# Reading an Interface: Designing a Helical Binder for HupH

## The target and its site

The target is HupH, a hydrogenase expression protein from Gammaproteobacteria; the chain used here may be one domain of it. Its partner is a minibinder of 94 residues.

Target sequence: MKLNEIPVAVVPADAAGVPLNAPALLHEIADLLARLVDTGEATSIDLRSLPLTPADYAFLEEALGRGEVEVEVQAAGPTHVHETGVNGVWWVKHFNALEEVAGELLEITYVPEILKTHPSDAALGLERLRARLQSTMTPAAEGDSDAG

Starting binder sequence: SEELFEELDELLEIILEIIRNTDDEDEVDEAIEALEDWFEENDDSIELYQRAVDIVLEAYPRMGRRRRPFLHKLLIAIMRGARRFRRRQRERQQ

This is the structural model for those sequences.
């Protein structure tokens, strides 16, 4: 029952140099980007779940290009993020403990969520900053009377 | 420990099943909160987070396109937890 889904296992990696699935994927990316523009709905595409050959990856990389934003985040392992030359389309690579690519996604969004500070983390940052200010600004009359 | 990885696998199986079957974002949020609570109680190593990420990433091909926003939300929550874990390790630098 896999006749309507094309397994690319038959095409050797070195044989074609011809992209098989990447041109269609660009049309899907355009549709998703239109949805972002029209509704604000962000989406993502898991590249590793698709039957993409090295030629498909090369086609995508060339067609999308590179923008001016590159970021590295330490999370479960290193995560590398760059905006492509198409605004709103972001290339995300998640690396495992062995520094191998564990996940590779395109995110169609204004800003990838992994880059955003969560509100609770910002609140903790505020507490830390206030503590630093208290240490540098502690007056000589600290700590005596309290009605506590 | 091996028991924590087994618990994580079972919990994620339940959460992925919820994501696969629901249209209700609140159910997804509750499931994610349960996972966050579990990590808060049990995260003794970064390897637990790495395993969770691997499981979620492997789930993408089996998840329908309409469900993938929920799956992505789960992935982001796990990654956020990992960032917090690393911060805590750094702060315990005694």
């Amino acid at each position: 029952m896999k006749l309507n889904e094309i397994p690319v296992a038959v095409v050797p990696a070195d044989a074609a140099g011809v992209p098989l699935n990447a041109p269609a994927l660009l049309h899907e990316i355009a549709d998703l980007l239109a949805r972002l523009v029209d509704t604000g709905e962000a989406t993502s595409i898991d590249l590793r779940s698709l039957p993409l050959t090295p030629a498909d990856y090369a086609f995508l990389e060339e067609a999308l290009g590179r923008g001016e934003v590159e970021v590295e985040v330490q999370a479960a392992g290193p995560t590398h993020v760059h905006e492509t030359g198409v605004n709103g389309v972001w290339w995300v690579k998640h690396f495992n403990a062995l520094e191998e690519v564990a996940g590779e996604l395109l995110e169609i969004t204004y800003v990838p969520e992994i880059l955003k500070t969560h509100p609770s983390d910002a609140a903790l940052g505020l507490e830390r900053l206030r503590a630093r200010l208290q240490s540098t600004m502690t007056p000589a009359a600290e700590g005596d009377s309290d009605a506590g | 420990s091996e028991e924590l990885f087994e618990e994580l696998d079972e919990l994620l199986e339940i959460i992925l099943e919820i994501i696969r079957n629901t249209d209700d974002e609140d159910e997804v949020d509750e499931a994610i909160e349960a996972l966050e609570d579990w990590f808060e109680e049990n995260d003794d190593s970064i390897e637990l987070y790495q395993r969770a990420v691997d499981i979620v990433l492997e789930a993408y091909p089996r998840m329908g396109r309409r469900r993938r926003p929920f799956l992505h939300k789960l992935l982001i929550a796990i990654m956020r937890g990992a960032r917090r874990f690393r911060r805590r390790q750094r702060e315990r630098q005694q």

The site on the target is mixed. Small residues, A75 and A76, sit on a loop, with H94, A102 and G103 on nearby strands. Around them lie polar and charged residues: E28, S49 and D46 on one side, E113, H118, D121 and R128 on the other. The binder covers this surface with its helices 3 and 4. Helix 3 places Q50, L57, Y60 and P61 against the target, and helix 4 runs from R65 to E91, with M79 near the middle.

All structures and outcomes below are computed; none has been measured in a laboratory. Each mutant is compared with the incumbent, the best design so far, which at first is the starting design.

## The A75–A76 loop and the S49 edge

What does R80→M/R86→D do, replacing two helix 4 arginines with a neutral side chain and an acidic one?

Result: The mutant is computed to be strongly unfavorable, and the incumbent stays. In the incumbent, the binder's R80 lies against the target's H118, while R86 contacts Q74 and A75 and hydrogen-bonds to the backbone of A75 and A76. The model places neither new side chain reliably. A likely reason is that the short, acidic D86 cannot replace the long arginine, but the two changes are not separated.

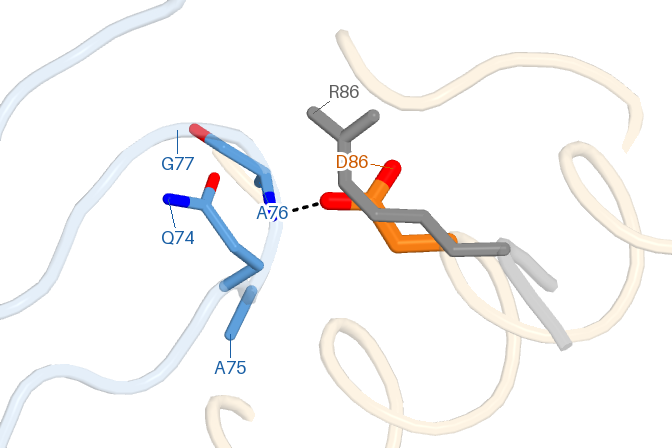
Close-up of R86→D, with the old side chain gray, the new one orange and the target's Q74, A75, A76 and G77 blue. Here and below, any dashes link polar atoms that lie close in one sampled model; only those that persist from model to model count as bonds in the text.

How does the incumbent respond to V53→I/A82→L, which enlarges one side chain on helix 3 and another on helix 4?

Result: By the model, this mutant is far less likely to bind, so it is not carried forward. The binder's V53 makes only slight contact with the target's A76, and A82 rests on A75 and A76. Neither replacement has a dependable modelled position. The added bulk may not fit against this loop, though the pair cannot say which change matters more.

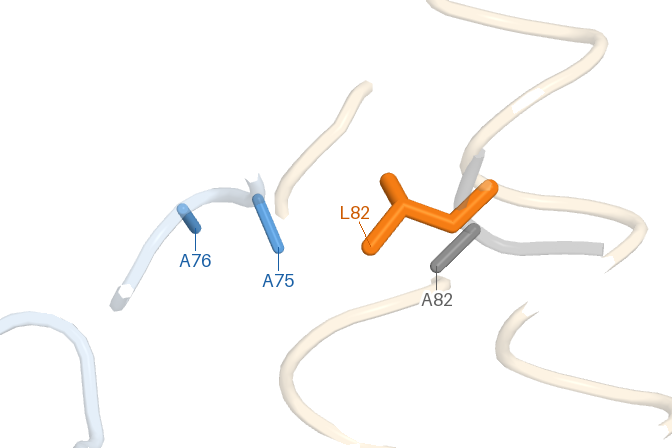
Close-up of A82→L, with the target's A75 and A76 drawn.

What follows from P61→K, which puts a long, positively charged side chain at the end of helix 3?

Result: The change is computed to be neutral, and the incumbent stays. P61 packs against the target's S49; K61 has only light contact with S49 and D46. Elsewhere, the binder's H72 loses its hydrogen bond to E107. Lysine's charge may suit nearby D46, which could offset the weaker packing.

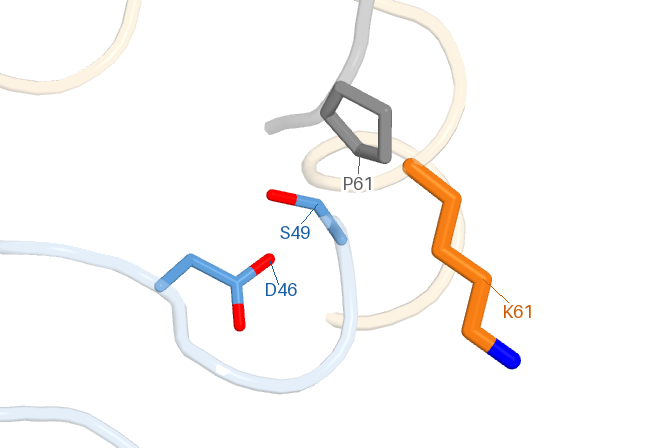
Close-up of P61→K, with the target's D46 and S49 drawn.

Is there room for I46→W, a large aromatic side chain on helix 3?

Result: The change is computed to be unfavorable, and the incumbent is kept. I46 only grazes the target's A75 and A76, and W46 has no reliable placement in the model. Because this is a single change, the loss belongs to it; tryptophan's size is the probable cause.

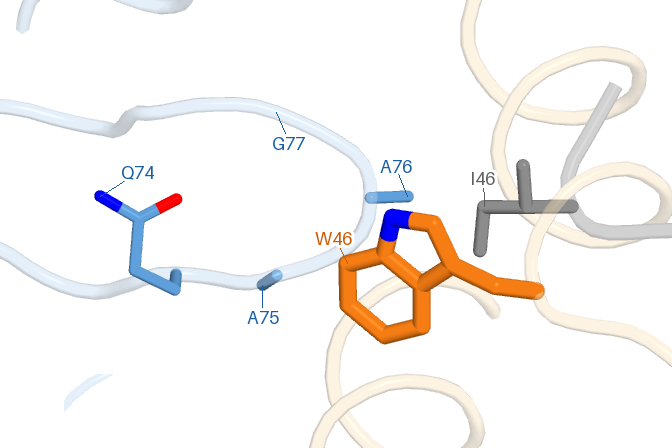
Close-up of I46→W, with the target's Q74, A75, A76 and G77 drawn.

What does R68→Q do near the start of helix 4, giving up a positive charge for a neutral polar group?

Result: The change is expected to enhance affinity, and Q68 enters the incumbent. R68 scarcely reaches the target's S49, whereas Q68 hydrogen-bonds to it. A neutral polar side chain plausibly suits a serine better than a charged one that makes little use of it.

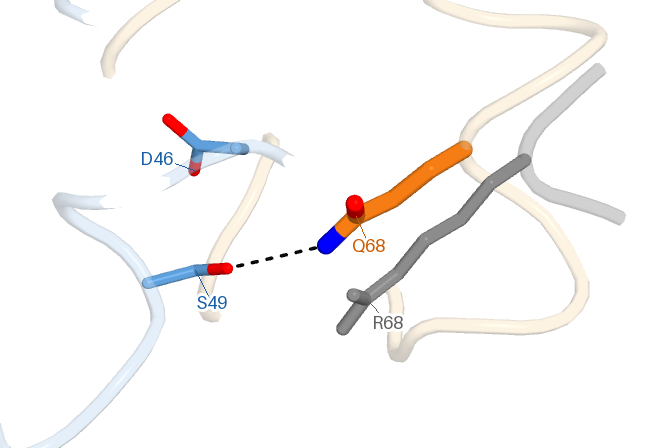
Close-up of R68→Q, with the target's D46 and S49 drawn.

## From the loop to the R128 end

Does V53→F, an aromatic ring on helix 3, alter the prediction?

Result: Affinity is expected to stay about the same, so the incumbent stands. V53 packs on the target's A76; F53 keeps that contact and adds H94. In exchange, the binder's L57 loses its packing on G103. The larger ring may gain in one place what it costs in another.

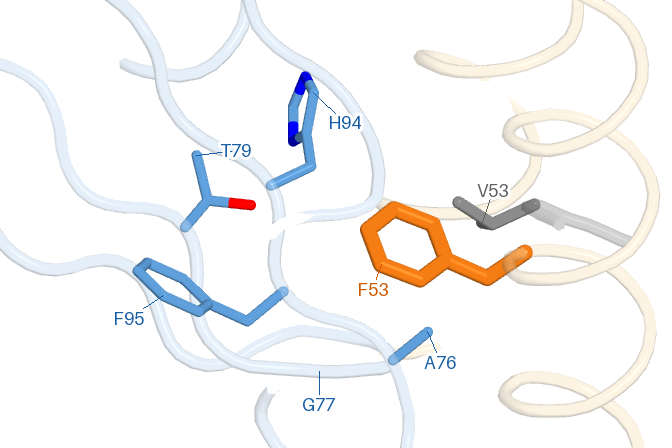
Close-up of V53→F, with the target's A76, G77, T79, H94 and F95 drawn.

What does A82→M/R87→K do on helix 4, lengthening one side chain while the other keeps its positive charge?

Result: The mutant is computed to be strongly unfavorable and is set aside. M82 still packs on the target's A75 and A76, as A82 does, and K87 remains near R128, a like charge, as R87 does. The losses are among the neighbors: Q50 no longer hydrogen-bonds to the backbone of A76, V53 leaves A76, and R83 leaves A75. Methionine's extra bulk may crowd them out, but the pairing leaves this unproven.

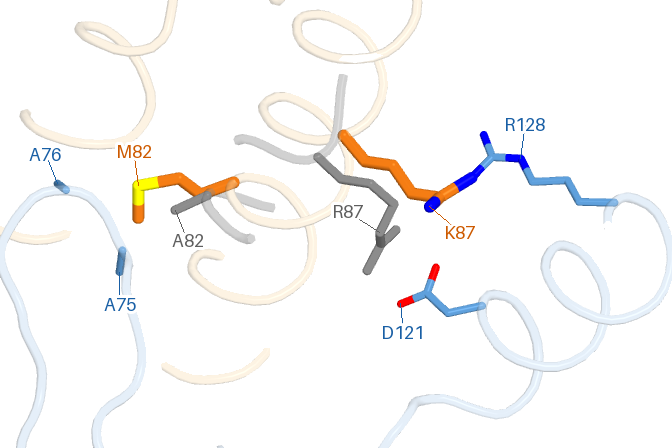
Close-up of A82→M and R87→K, with the target's A75, A76, D121 and R128 drawn.

What happens with Q68→I/R80→Q, which makes one helix 4 position greasy and the other neutral and polar?

Result: By the model, this mutant is less likely to bind, and the incumbent stays. I68 loses the hydrogen bond to the target's S49 and only brushes S44. Q80 gives up packing on H118 but hydrogen-bonds to the backbone of E113 and K116. R83 also gains a hydrogen bond to the K116 backbone, and R87 a salt bridge with D121. These gains do not rescue the mutant, perhaps because isoleucine cannot hydrogen-bond to S49 through its side chain. The two effects remain entangled.

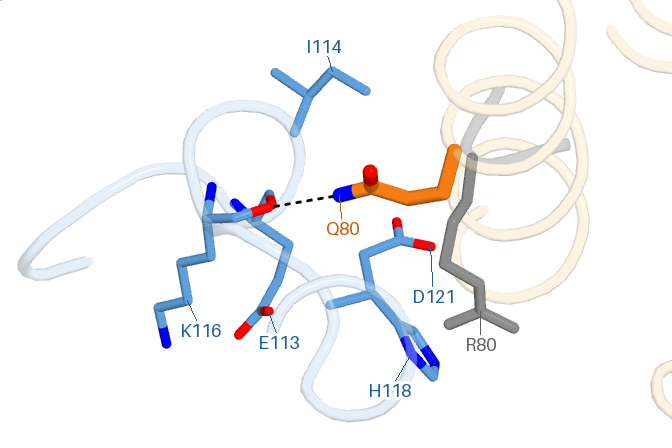
Close-up of R80→Q, with the target's E113, I114, K116, H118 and D121 drawn.

How much depends on the negative charge at the end of helix 4, tested by E91→Q?

Result: The prediction is essentially unchanged, and E91 remains in the incumbent. E91 forms a salt bridge with the target's R128; Q91 replaces it with a hydrogen bond and packs on the same residue. R83 also gains a hydrogen bond to the backbone of K116. Glutamine is nearly the same size and still polar, which may be enough here.

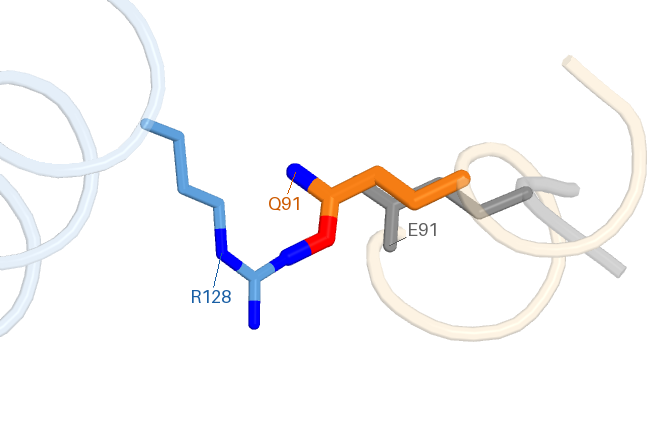
Close-up of E91→Q, with the target's R128 drawn.

## The E28 corner, the loop and the D121 patch

Does it matter which positive side chain sits at the start of helix 4, as R65→K asks?

Result: Hardly, by the model: the mutant is computed to be on a par with the incumbent, which is retained. Both R65 and K65 form a salt bridge with the target's E28. H72 loses its hydrogen bond to E107, without a clear penalty. The shared positive charge probably explains the similar outcome.

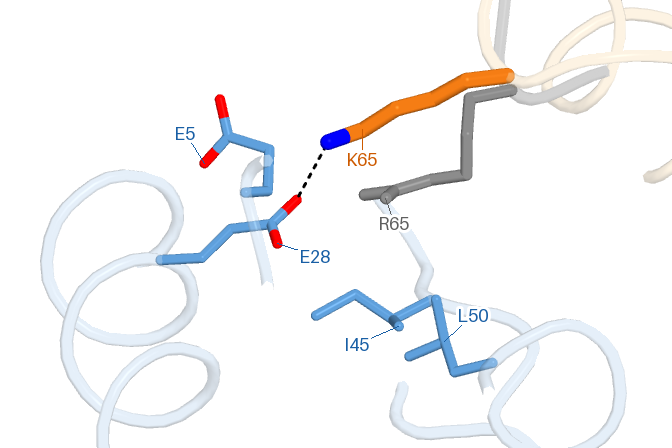
Close-up of R65→K, with the target's E5, E28, I45 and L50 drawn.

What does I46→V do, trimming a greasy side chain on helix 3?

Result: No clear shift in affinity is expected, and the incumbent stays. I46 lightly touches the target's A75 and A76, while V46 packs on A76. Both are modest, greasy side chains, which may be why this small patch accepts either.

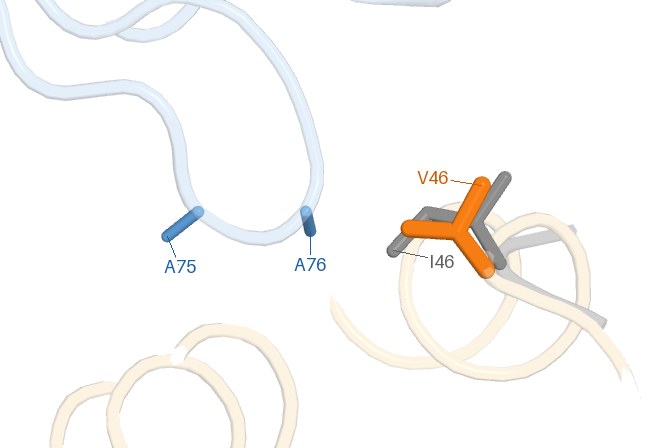
Close-up of I46→V, with the target's A75 and A76 drawn.

Can R84→N, shorter and uncharged, stand in on helix 4?

Result: The mutant is computed to be about equal to the incumbent, so nothing is carried forward. R84 has a salt bridge with the target's D121 and a hydrogen bond to S120; N84 keeps only a hydrogen bond to D121. However, the binder's R80 now forms a salt bridge with D121 and a hydrogen bond to S120. A neighboring arginine supplying the lost charge may account for the balance.

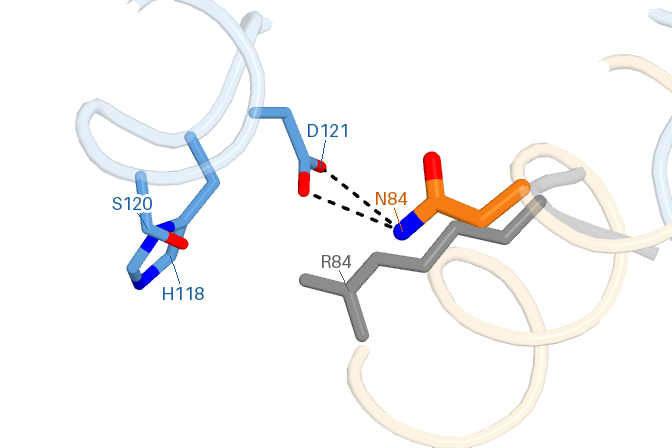
Close-up of R84→N, with the target's H118, S120 and D121 drawn.

## Away from the contacts, and back to the middle

What does E17→D/I78→V do, with one conservative change on helix 1 and one on helix 4?

Result: The outcome is computed to be level with the incumbent, which stays. Neither position has a steady contact with the target before or after. Both changes preserve the side chain's character, so a small effect is unsurprising.

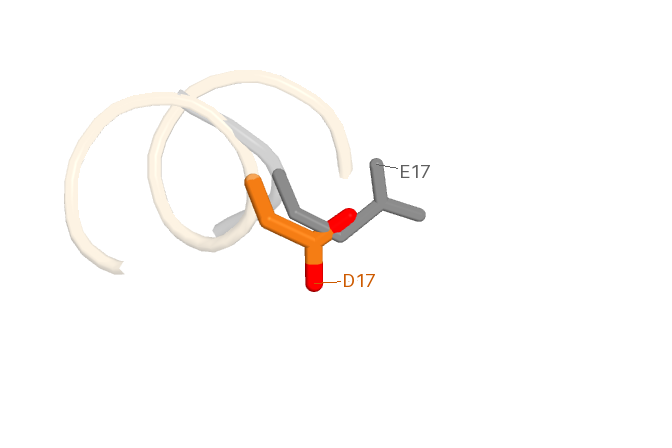
Close-up of E17→D, with no target residue close enough to be drawn.

What happens with Y60→R/R65→S, which adds a positive charge on helix 3 and removes one from helix 4?

Result: The mutant is expected to reduce affinity, and the incumbent is unchanged. Y60 packs on the target's D46 and L105; R60 instead forms a salt bridge with D46 and a hydrogen bond to S44. S65 loses the salt bridge with E28, and H72 loses its hydrogen bond to E107. Serine has no charge to pair with E28, a plausible part of the loss, but the share due to Y60→R is unknown.

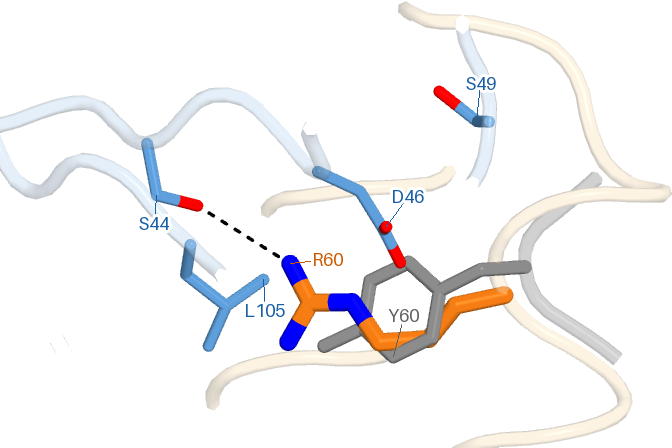
Close-up of Y60→R, with the target's S44, D46, S49 and L105 drawn.

How does E13→P/V53→A fare, with a proline in helix 1 and a smaller side chain on helix 3?

Result: This mutant is more likely to bind, by the model, and both changes join the incumbent. Position 13 has no steady target contact in either version, so the contacts do not explain what P13 contributes. A53 touches the target's A76 more lightly than V53, while the binder's M79 gains packing on A76. The smaller alanine may leave M79 more room, but credit cannot be divided between the two changes.

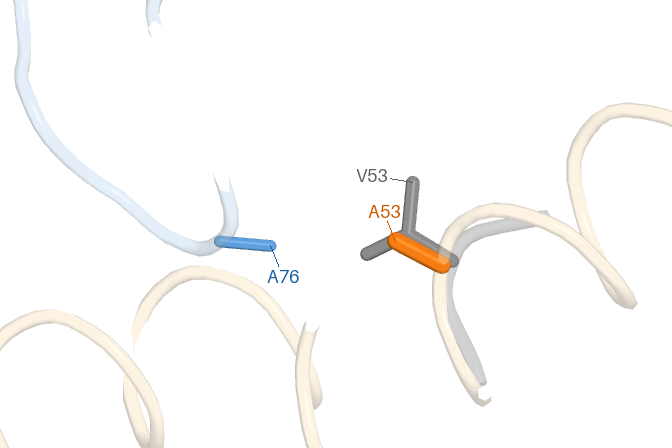
Close-up of V53→A, with the target's A76 drawn.

What does R51→S/M79→H do, with the second change placing a polar ring in the middle of helix 4?

Result: The mutant is computed to be unfavorable, and the incumbent stands. Position 51 has no steady target contact in either version. M79 packs on the target's A75, A76, H94 and I114; H79 loses H94 but hydrogen-bonds to the backbone of A76. R86 loses its own hydrogen bond to that backbone. Methionine's greasy, flexible side chain may suit this pocket better, although the changes were made together.

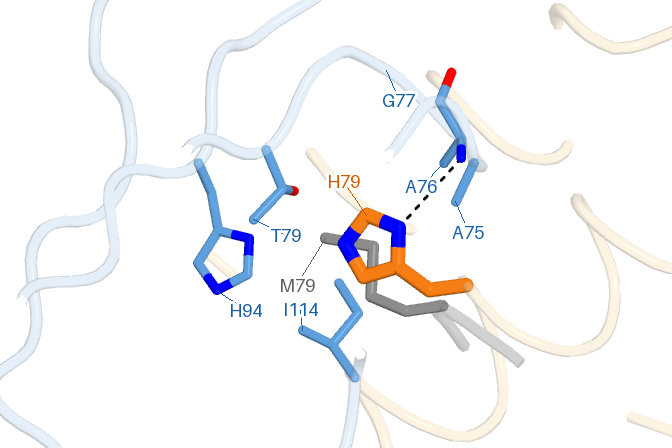
Close-up of M79→H, with the target's A75, A76, G77, T79, H94 and I114 drawn.

## The final design

The last incumbent is the best design overall. It carries E13→P, V53→A and R68→Q, and is predicted to be far better than the starting design.

Final binder sequence: SEELFEELDELLPIILEIIRNTDDEDEVDEAIEALEDWFEENDDSIELYQRAADIVLEAYPRMGRRRQPFLHKLLIAIMRGARRFRRRQRERQQ

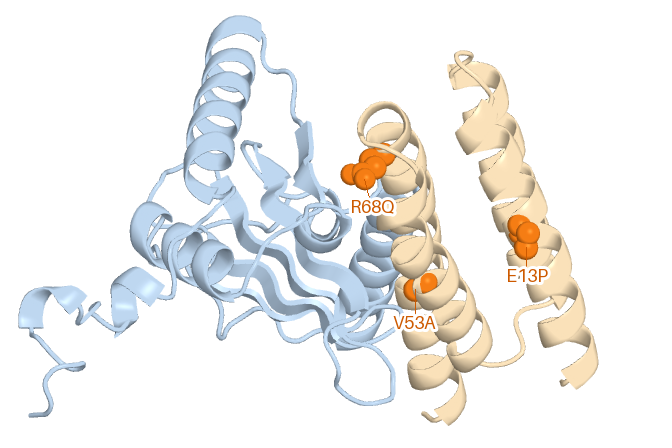
The whole final complex, with the target pale blue, the binder pale orange and the side chains that differ from the start shown as orange spheres.

## What this target wants from a binder

The predictions favor a close, modestly sized fit against the target's A75–A76 loop. Position 46 accepts isoleucine or valine but not tryptophan. At 82, alanine is the safe choice: both mutants with a larger side chain there do much worse, though each carries a second change. Position 53 is less strict, since phenylalanine is neutral alone and alanine belongs to a favorable pair. Methionine at 79 fits the greasy center, and L57 packs beside it on H94, A102 and G103.

Around that center, polar groups should match their partners. Glutamine at 68 is the clearest single gain, through S49. A positive charge at 65 suits E28, as arginine or lysine. Arginine at 86 reaches the loop's backbone, and an acidic replacement is a poor bet, though it was tested only in a pair.

Other positions are more forgiving. Position 61 tolerates lysine, 84 tolerates asparagine, and 91 can meet R128 with glutamate or glutamine. R87 still sits near R128 with a like charge, and lysine does not relieve that; a neutral or acidic side chain there remains untested.

The things to avoid, then, are excess bulk at the loop, a greasy side chain facing S49, and the loss of positive charge near E28. The last two rest on paired changes, so they are cautions rather than rules.